How does a binder get a grip on a surface where greasy side chains lie beside charges and bare backbone? Nonpolar groups tend to gain from being covered, but a polar group that gives up its water needs a partner in return. That was the problem posed by our target, a CENP-V/GFA domain-containing protein from Pseudomonadota, and the binder was a nanobody. Every verdict on binding came from a computed assessment of a predicted structure, and nothing was measured.

Here was the target: MLYQGSCHCGAIAFEAEADAPITEVTSCNCSICRRKGSLLWFVPRAKLTLKTPESAMSTYTFRTHKIEHKFCATCGVSPLAFATAPDGTPMAAVNVRCLPDVELNGLKVNEFDGKSL

And here was the starting nanobody: QVQLVESGGGLVQAGGSLRLSCAASGRTSTVFAMGWFRRAPGKEREFVATINLVQGPTFYTDSVKGRFTISRDHAKNTVSLQMNSLRPEDTAVYYCAASHLWFGSPEDEEWAYWGQGTRVTVSA

This is the structural model for those sequences.
Amino acid sequence: MLYQGSCHCGAIAFEAEADAPITEVTSCNCSICRRKGSLLWFVPRAKLTLKTPESAMSTYTFRTHKIEHKFCATCGVSPLAFATAPDGTPMAAVNVRCLPDVELNGLKVNEFDGKSL
Amino acid sequence: QVQLVESGGGLVQAGGSLRLSCAASGRTSTVFAMGWFRRAPGKEREFVATINLVQGPTFYTDSVKGRFTISRDHAKNTVSLQMNSLRPEDTAVYYCAASHLWFGSPEDEEWAYWGQGTRVTVSA
């Protein structure tokens, strides 16, 4: 399945390829995730095609600086975060709230306790 | 806070198969990934495989790709390593580990919890 995604103003736009419909996501209660409200779906960067320049995304990192939280400086929405897997594979966390074709009310949301870290 | 218990080790002839299991208990809500490391005689512990417990992406060290498969059982908080086409160089103590990182890490110091290990011996 091919999902269209964007921030609100469109300055960040992308397509994400899924092997099956997105039905399961992660909600984390850590300090940044509780503020963003993101519903995370993990995908290899090879399955993600940016439709807008990577330079249009602002980057925020903290703590270990291993996760690059991407956000739109114009509208404030954070659609993507980037990280690297143990075998070197570039990975993305997609905020499915930014994918209009995902029905949010039908998702299985796995609660992760990041606050306790 | 998280306890990991491995099982399934043993002696097997080259070309054979073995399935390792790791059961997690305790406060597992902080664990994003589980995986396997191994220590061969006279060598340092090395990354073998990891799985993201939420969505299931898996990652492997090059020497085991195509032969080993890591999988999870959500209902039992269990992760398994199916090891096929075993070679004498796969002989090692295999350790289950758990990580707070989304996908774990190739570096063993990035893993918060460890099992006691299970021995796998592959005879020629």

Residues were numbered sequentially along each chain, without an antibody scheme. The target's strands presented F42, A83, A85, M91 and F112, while its loops supplied K66, P86, D87, D113 and L117. The nanobody's CDR1 lay near F112 and D113, and CDR2 and CDR3 shared the surface around F42 and P86. Each mutant was built on and compared with the reference, meaning the best design so far, initially the starting sequence.

We begin with F32M in CDR1 and T50Y in CDR2. Computed binding fell sharply. In the reference, the binder's F32 had rested against target T26 and F112, and its T50 against target P86. The mutant could not be placed reliably, so there were no new contacts to inspect. A tyrosine may have been too bulky for the threonine's space, although this pair could not separate the two effects.

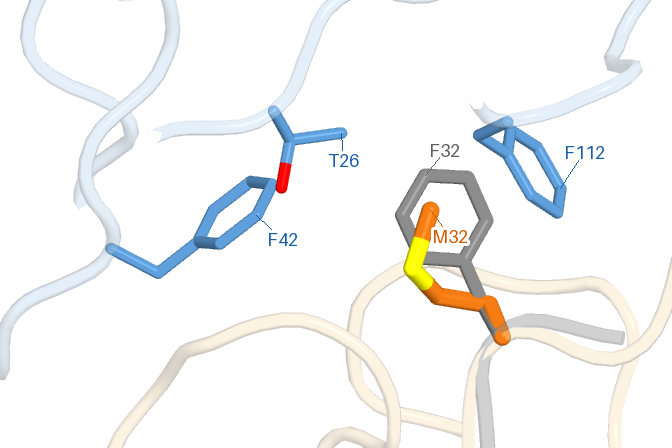
The binder's F32M is shown near target T26, F42 and F112, with the old side chain in gray, the new one in orange and target residues in blue. Dashes in these pictures mark polar contacts in a single prediction; the text follows the consensus of the predictions, so the two can differ.

Next came V54T in CDR2, which was predicted to bind more tightly. Valine had simply leaned on target N110. Threonine, similar in shape but carrying a hydroxyl, touched target T26 and hydrogen-bonded to it, and also made a backbone hydrogen bond with N110. The binder's neighbouring Q55 lost its contact with target W41 but gained hydrogen bonds to T26 and the backbone of L40. These polar pairings plausibly explained the gain, and V54T entered the reference.

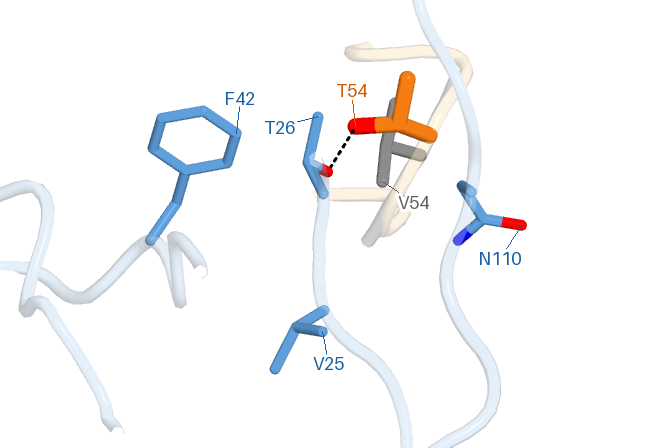
V54T is shown with target V25, T26, F42 and N110.

With F103Q in CDR3, computed binding went far down. The phenylalanine had covered target F42, A85 and M91, three nonpolar side chains, and with glutamine the model found no dependable way to dock. An amide was presumably a poor substitute for a ring here, since it would have to shed water against side chains that offered little hydrogen bonding in return.

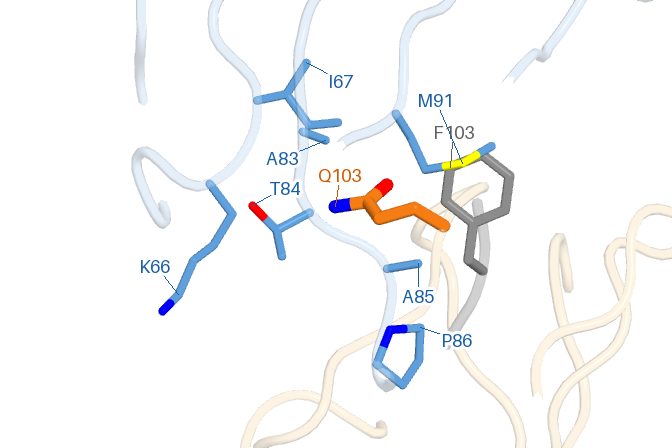
F103Q is shown among target residues including I67, A83, A85, P86 and M91.

The mutant carrying F59E in CDR2 and H100Y in CDR3 was predicted to bind much more weakly. The binder's F59 had spanned target A85, P86, D87, T89 and M91, while its H100 had met target L117. No trustworthy complex emerged afterwards. Glutamate would have brought a negative charge to a largely nonpolar patch beside D87, a reasonable suspect, but the tyrosine could also have contributed.

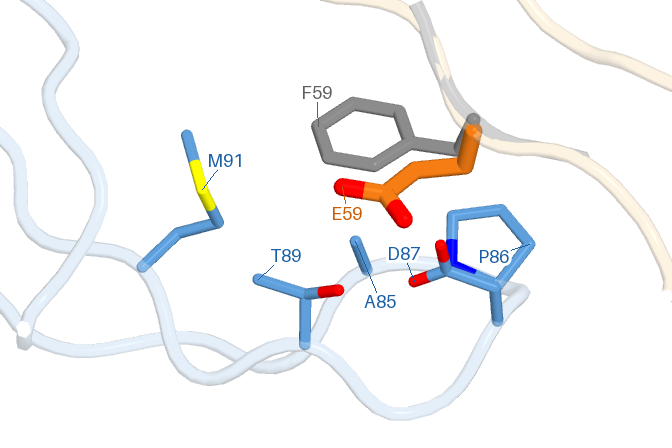
F59E, laid onto the earlier design's pose, is shown with target A85, P86, D87, T89 and M91.

Two aspartates, S29D in CDR1 and N52D in CDR2, lowered computed binding. The binder's position 29 kept its backbone-to-backbone hydrogen bond with target D113, but now held a like charge close to it. Position 52 still lay against target F42, so a carboxylate faced an aromatic ring. Nearby contacts shifted too, with the binder's F32 trading target T26 and F42 for C28. Either repulsion or the cost of burying a charge could have been responsible.

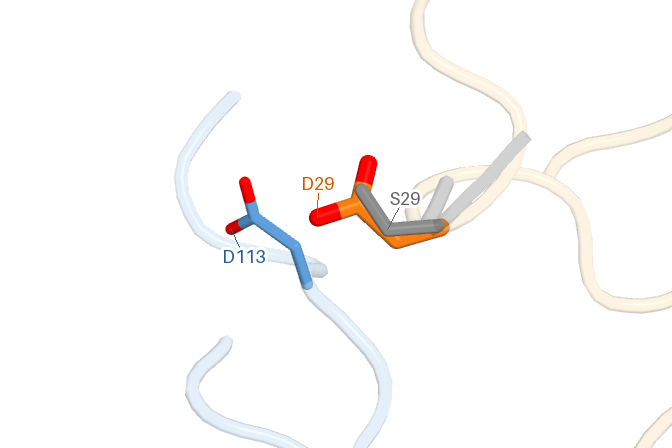
S29D is shown beside target D113.

S105G, in CDR3, left computed binding essentially unchanged. Serine had only grazed target P86, and glycine did the same, with a little reshuffling around the binder's F32 and T54. The serine side chain apparently contributed little, and the reference stayed as it was.

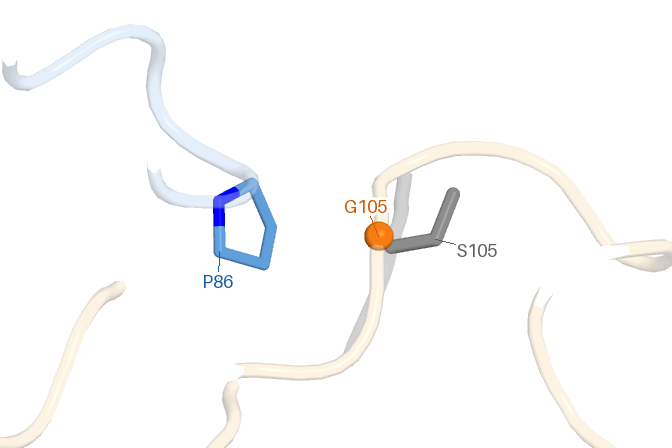
S105G is shown beside target P86.

Staying in CDR3, the pair G104S and E110L sent computed binding steeply down. In the reference, the binder's G104 had just brushed target P86, and its E110 had only marginal contact with target K66. The mutant had no reliable placement, and such light contacts did not explain so large a loss. Perhaps the loop needed a backbone shape that glycine allowed, or leucine was ill suited to the neighbourhood of a lysine.

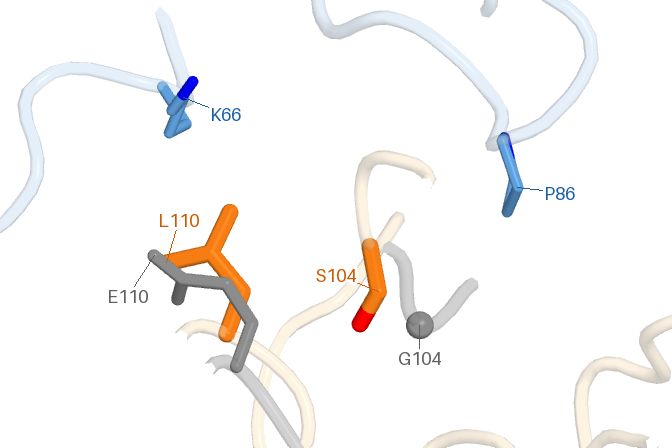
G104S and E110L are shown with target K66 and P86.

Back in CDR1, F32R was predicted to bind far more weakly. Phenylalanine had touched target T26, F42 and F112, whereas arginine kept only F112, and the binder's Q55 lost its hydrogen bond to T26. Because this mutation came alone, the loss belonged to position 32. The likely reason was that a site flanked by two phenylalanines suited a nonpolar side chain better than a strongly hydrated, charged one.

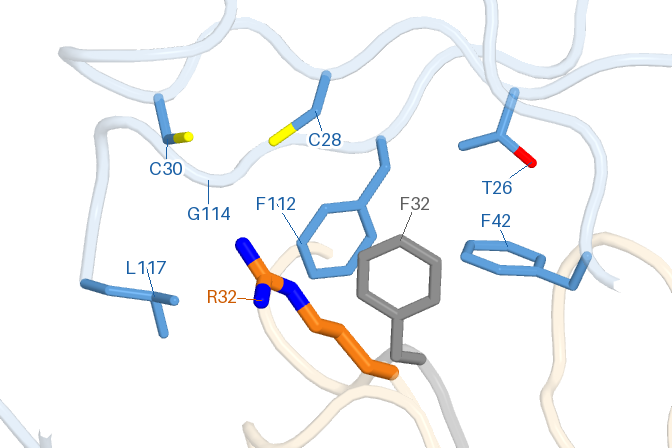
F32R is shown among target residues including T26, C28, F42 and F112.

For T30S in CDR1 with E110D in CDR3, predicted binding was about level with the reference. Removing the methyl group at binder position 30 loosened its contact with target L117, while the shorter acid at 110 formed a salt bridge with target K66. The effects may have cancelled, or both may have been small. Neither mutation was carried forward.

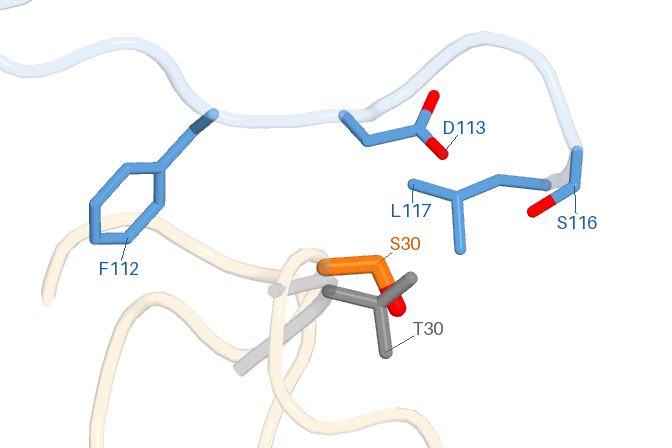
T30S is shown with target F112, D113, S116 and L117.

What about removing a side chain altogether, with F59G? Computed binding dropped a long way. Of the ring's broad footprint on target A85, P86, D87, T89 and M91, only a glancing contact with D87 remained. The binder's P57 settled against target F42 and M91, and its Q55 against W41, but that did not compensate. This single mutation suggested that covering the patch mattered in itself, quite apart from avoiding a charge there.

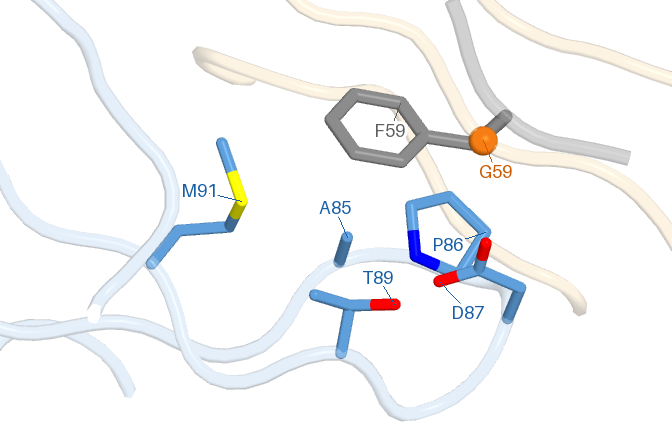
F59G is shown with target A85, P86, D87, T89 and M91.

The adjacent CDR1 mutations V31I and F32M raised computed binding, and both joined V54T in the reference. Isoleucine, like valine before it, scarcely reached target F112. Methionine kept target T26 and F112, though not F42 in this model, and the binder's T54 gained packing against target N110. These contacts did not clearly explain the gain, and neither mutation could claim it alone. Still, methionine was evidently acceptable at 32, which pointed to T50Y as the likelier trouble in the first mutant, albeit on a different background.

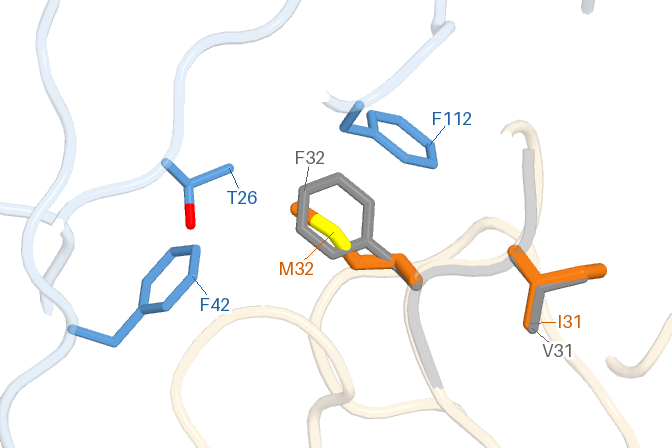
V31I and F32M are shown with target T26, F42 and F112.

From that reference, M32V with S105K was predicted to bind much more weakly. The binder's M32 had reached target T26 and F112, and its S105 had skimmed target P86. The mutant gave no convincing docked structure. A short, branched valine may have failed to reach as far as methionine, or a long, charged lysine may have been hard to accommodate beside P86.

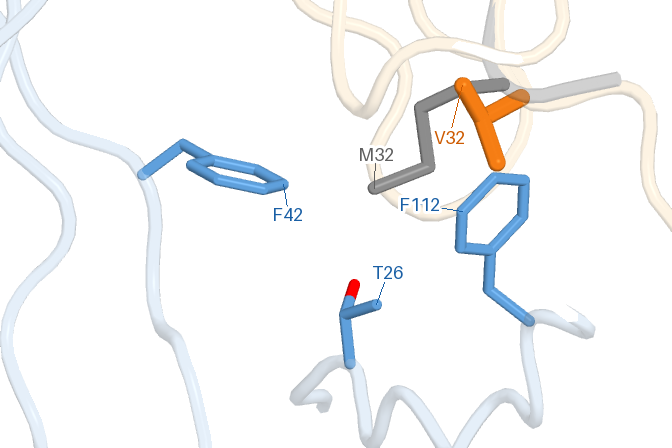
M32V, laid onto the earlier design's pose, is shown with target T26, F42 and F112.

T30K in CDR1 together with E107D in CDR3 made no appreciable difference to computed binding. Threonine had contacted target D113 and L117. Lysine gave up L117 but added a salt bridge to D113 and a hydrogen bond to target S116, while neither acid at binder position 107 had a steady partner. An exposed ion pair often gains little over its partners' interactions with water, which may have been the case here. The reference was retained.

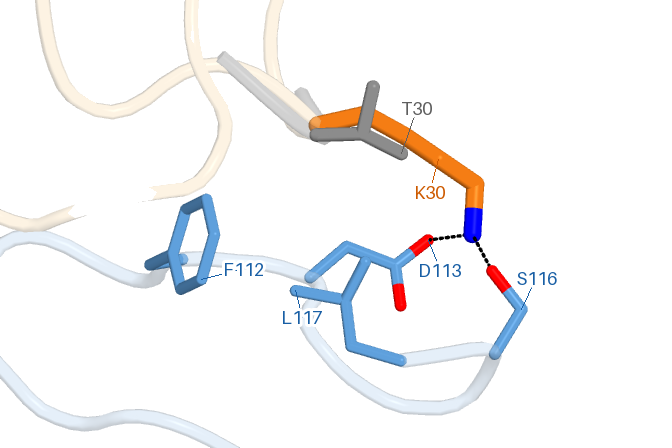
T30K is shown with target F112, D113, S116 and L117.

Then two prolines were replaced, by P57F in CDR2 and P106S in CDR3, and computed binding went up. The binder's P57 had hardly met target F42, but phenylalanine lay against F42, P44 and M91. Serine at 106 kept the contact with target P86. Elsewhere, the binder's T30 lost target L117, its N52 lost F42, and its T54 lost the hydrogen bond to T26. Wider nonpolar coverage was an attractive explanation, although P57F was never tested alone. Both mutations passed into the reference.

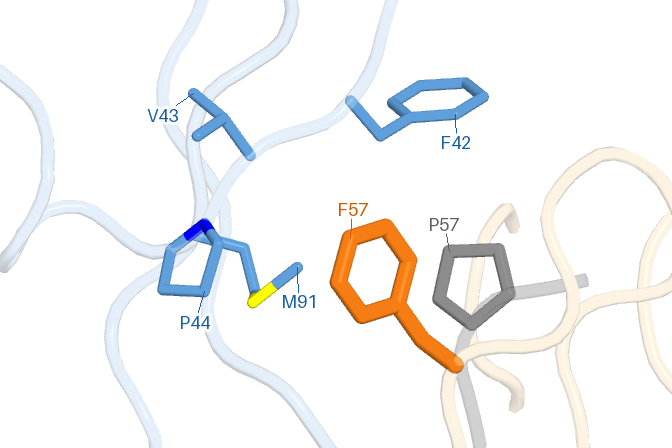
P57F is shown with target F42, V43, P44 and M91.

With T54G and Q55H in CDR2, predicted binding weakened greatly. The binder's T54 was by now in only light contact, as was the glycine that replaced it. Its Q55, however, had lain against target W41 and F42 and hydrogen-bonded to the F42 backbone. Histidine kept both aromatic neighbours and added target V25, but bonded to the backbone of target E24 instead. The binder's R27 also lost its hydrogen bond to target S116, and M32 lost F42. The changed backbone partner may have mattered, as may the flexibility of glycine.

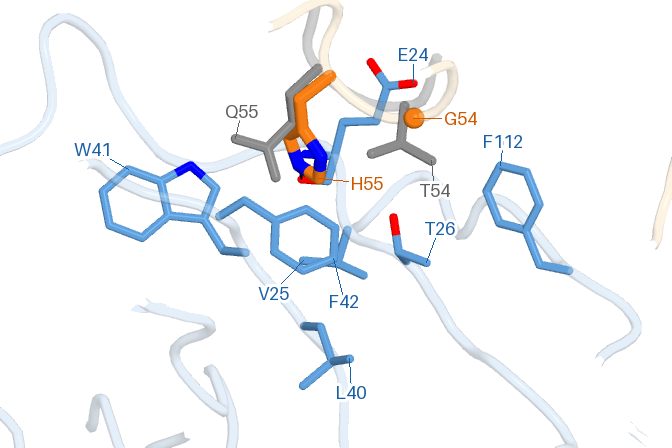
T54G and Q55H are shown with target residues including E24, V25, T26, W41 and F42.

At the same positions, T54Q with Q55L took computed binding far below the reference. Glutamine at 54 made only faint contacts. Leucine at 55 touched target E24 and F42, but its side chain could not hydrogen-bond to the F42 backbone. CDR1 contacts rearranged as well, with the binder's S29 gaining a hydrogen bond to target D113 while R27 lost its salt bridge there. Both mutants at these positions were consistent with a role for the Q55 amide, but both had also removed T54.

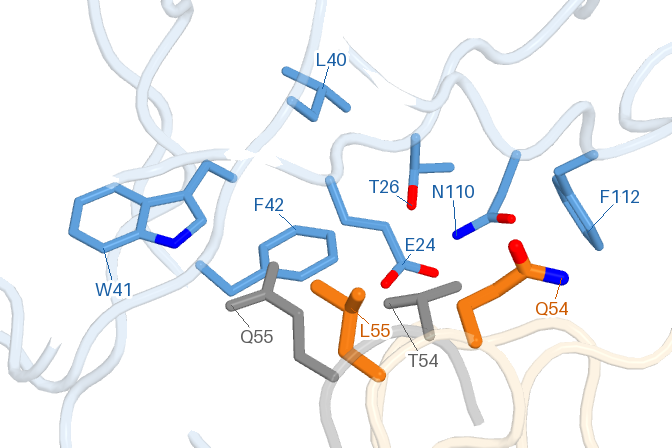
T54Q and Q55L are shown with target residues including E24, T26, W41, F42 and N110.

F59Y added just a hydroxyl to the binder, and the mutant was predicted to bind more weakly. Tyrosine preserved the contacts with target A85, P86 and D87 but lost M91. Perhaps the ring shifted to make room for its polar tip. The penalty was smaller than with glycine, as one might expect when most of the packing survived, and phenylalanine stayed.

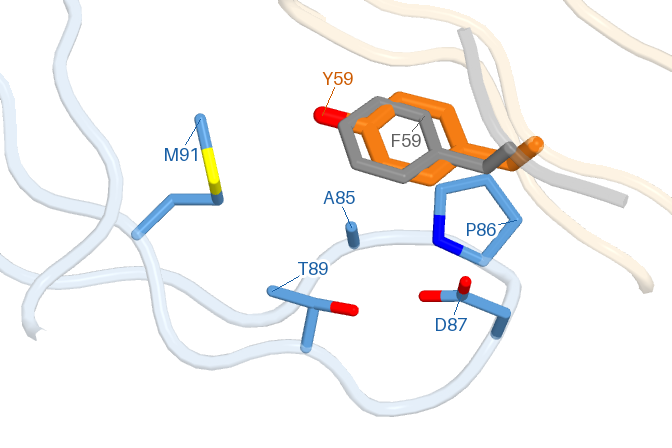
F59Y is shown with target A85, P86, D87, T89 and M91.

The best design overall therefore carried V31I, F32M, V54T, P57F and P106S. It was predicted to bind far more tightly than the start, with a confidently modelled interface.

Its sequence was: QVQLVESGGGLVQAGGSLRLSCAASGRTSTIMAMGWFRRAPGKEREFVATINLTQGFTFYTDSVKGRFTISRDHAKNTVSLQMNSLRPEDTAVYYCAASHLWFGSSEDEEWAYWGQGTRVTVSA

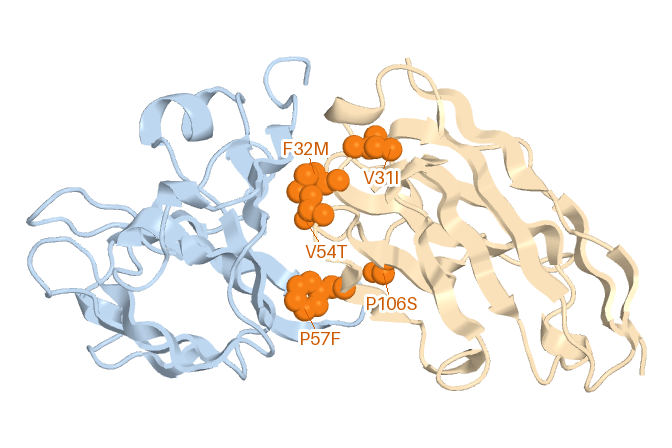
The whole final complex is shown with the target in pale blue, the binder in pale orange and the side chains that differ from the start as orange spheres.

So what did this target want from a binder? Above all, the predictions favored aromatic cover for its nonpolar surface, with binder F103 on target F42, A85 and M91, and binder F59 on A85, P86, D87 and M91. Single mutations supported both. The binder's F57 extended that cover to target P44, though its evidence came from a pair, and W102, never varied, spanned target L40, F42, I67, A81, A83 and A93. At binder position 32, a sizeable nonpolar side chain, methionine or phenylalanine, suited target F42 and F112.

Around that core, the favored designs kept threonine at 54 and matched polar partners: binder Q55 with the target's F42 backbone, binder R27 and the S29 backbone with target D113, and an acid at binder 110 with target K66. Position 30 tolerated serine or lysine without evident benefit. The predictions argued against arginine at 32, glutamine at 103, and removing or hydroxylating the ring at 59. More tentatively, because the mutations came in pairs, they also disfavored a bulky residue at 50, the loss of Q55, and new negative charges facing the target's F42, D87 or D113.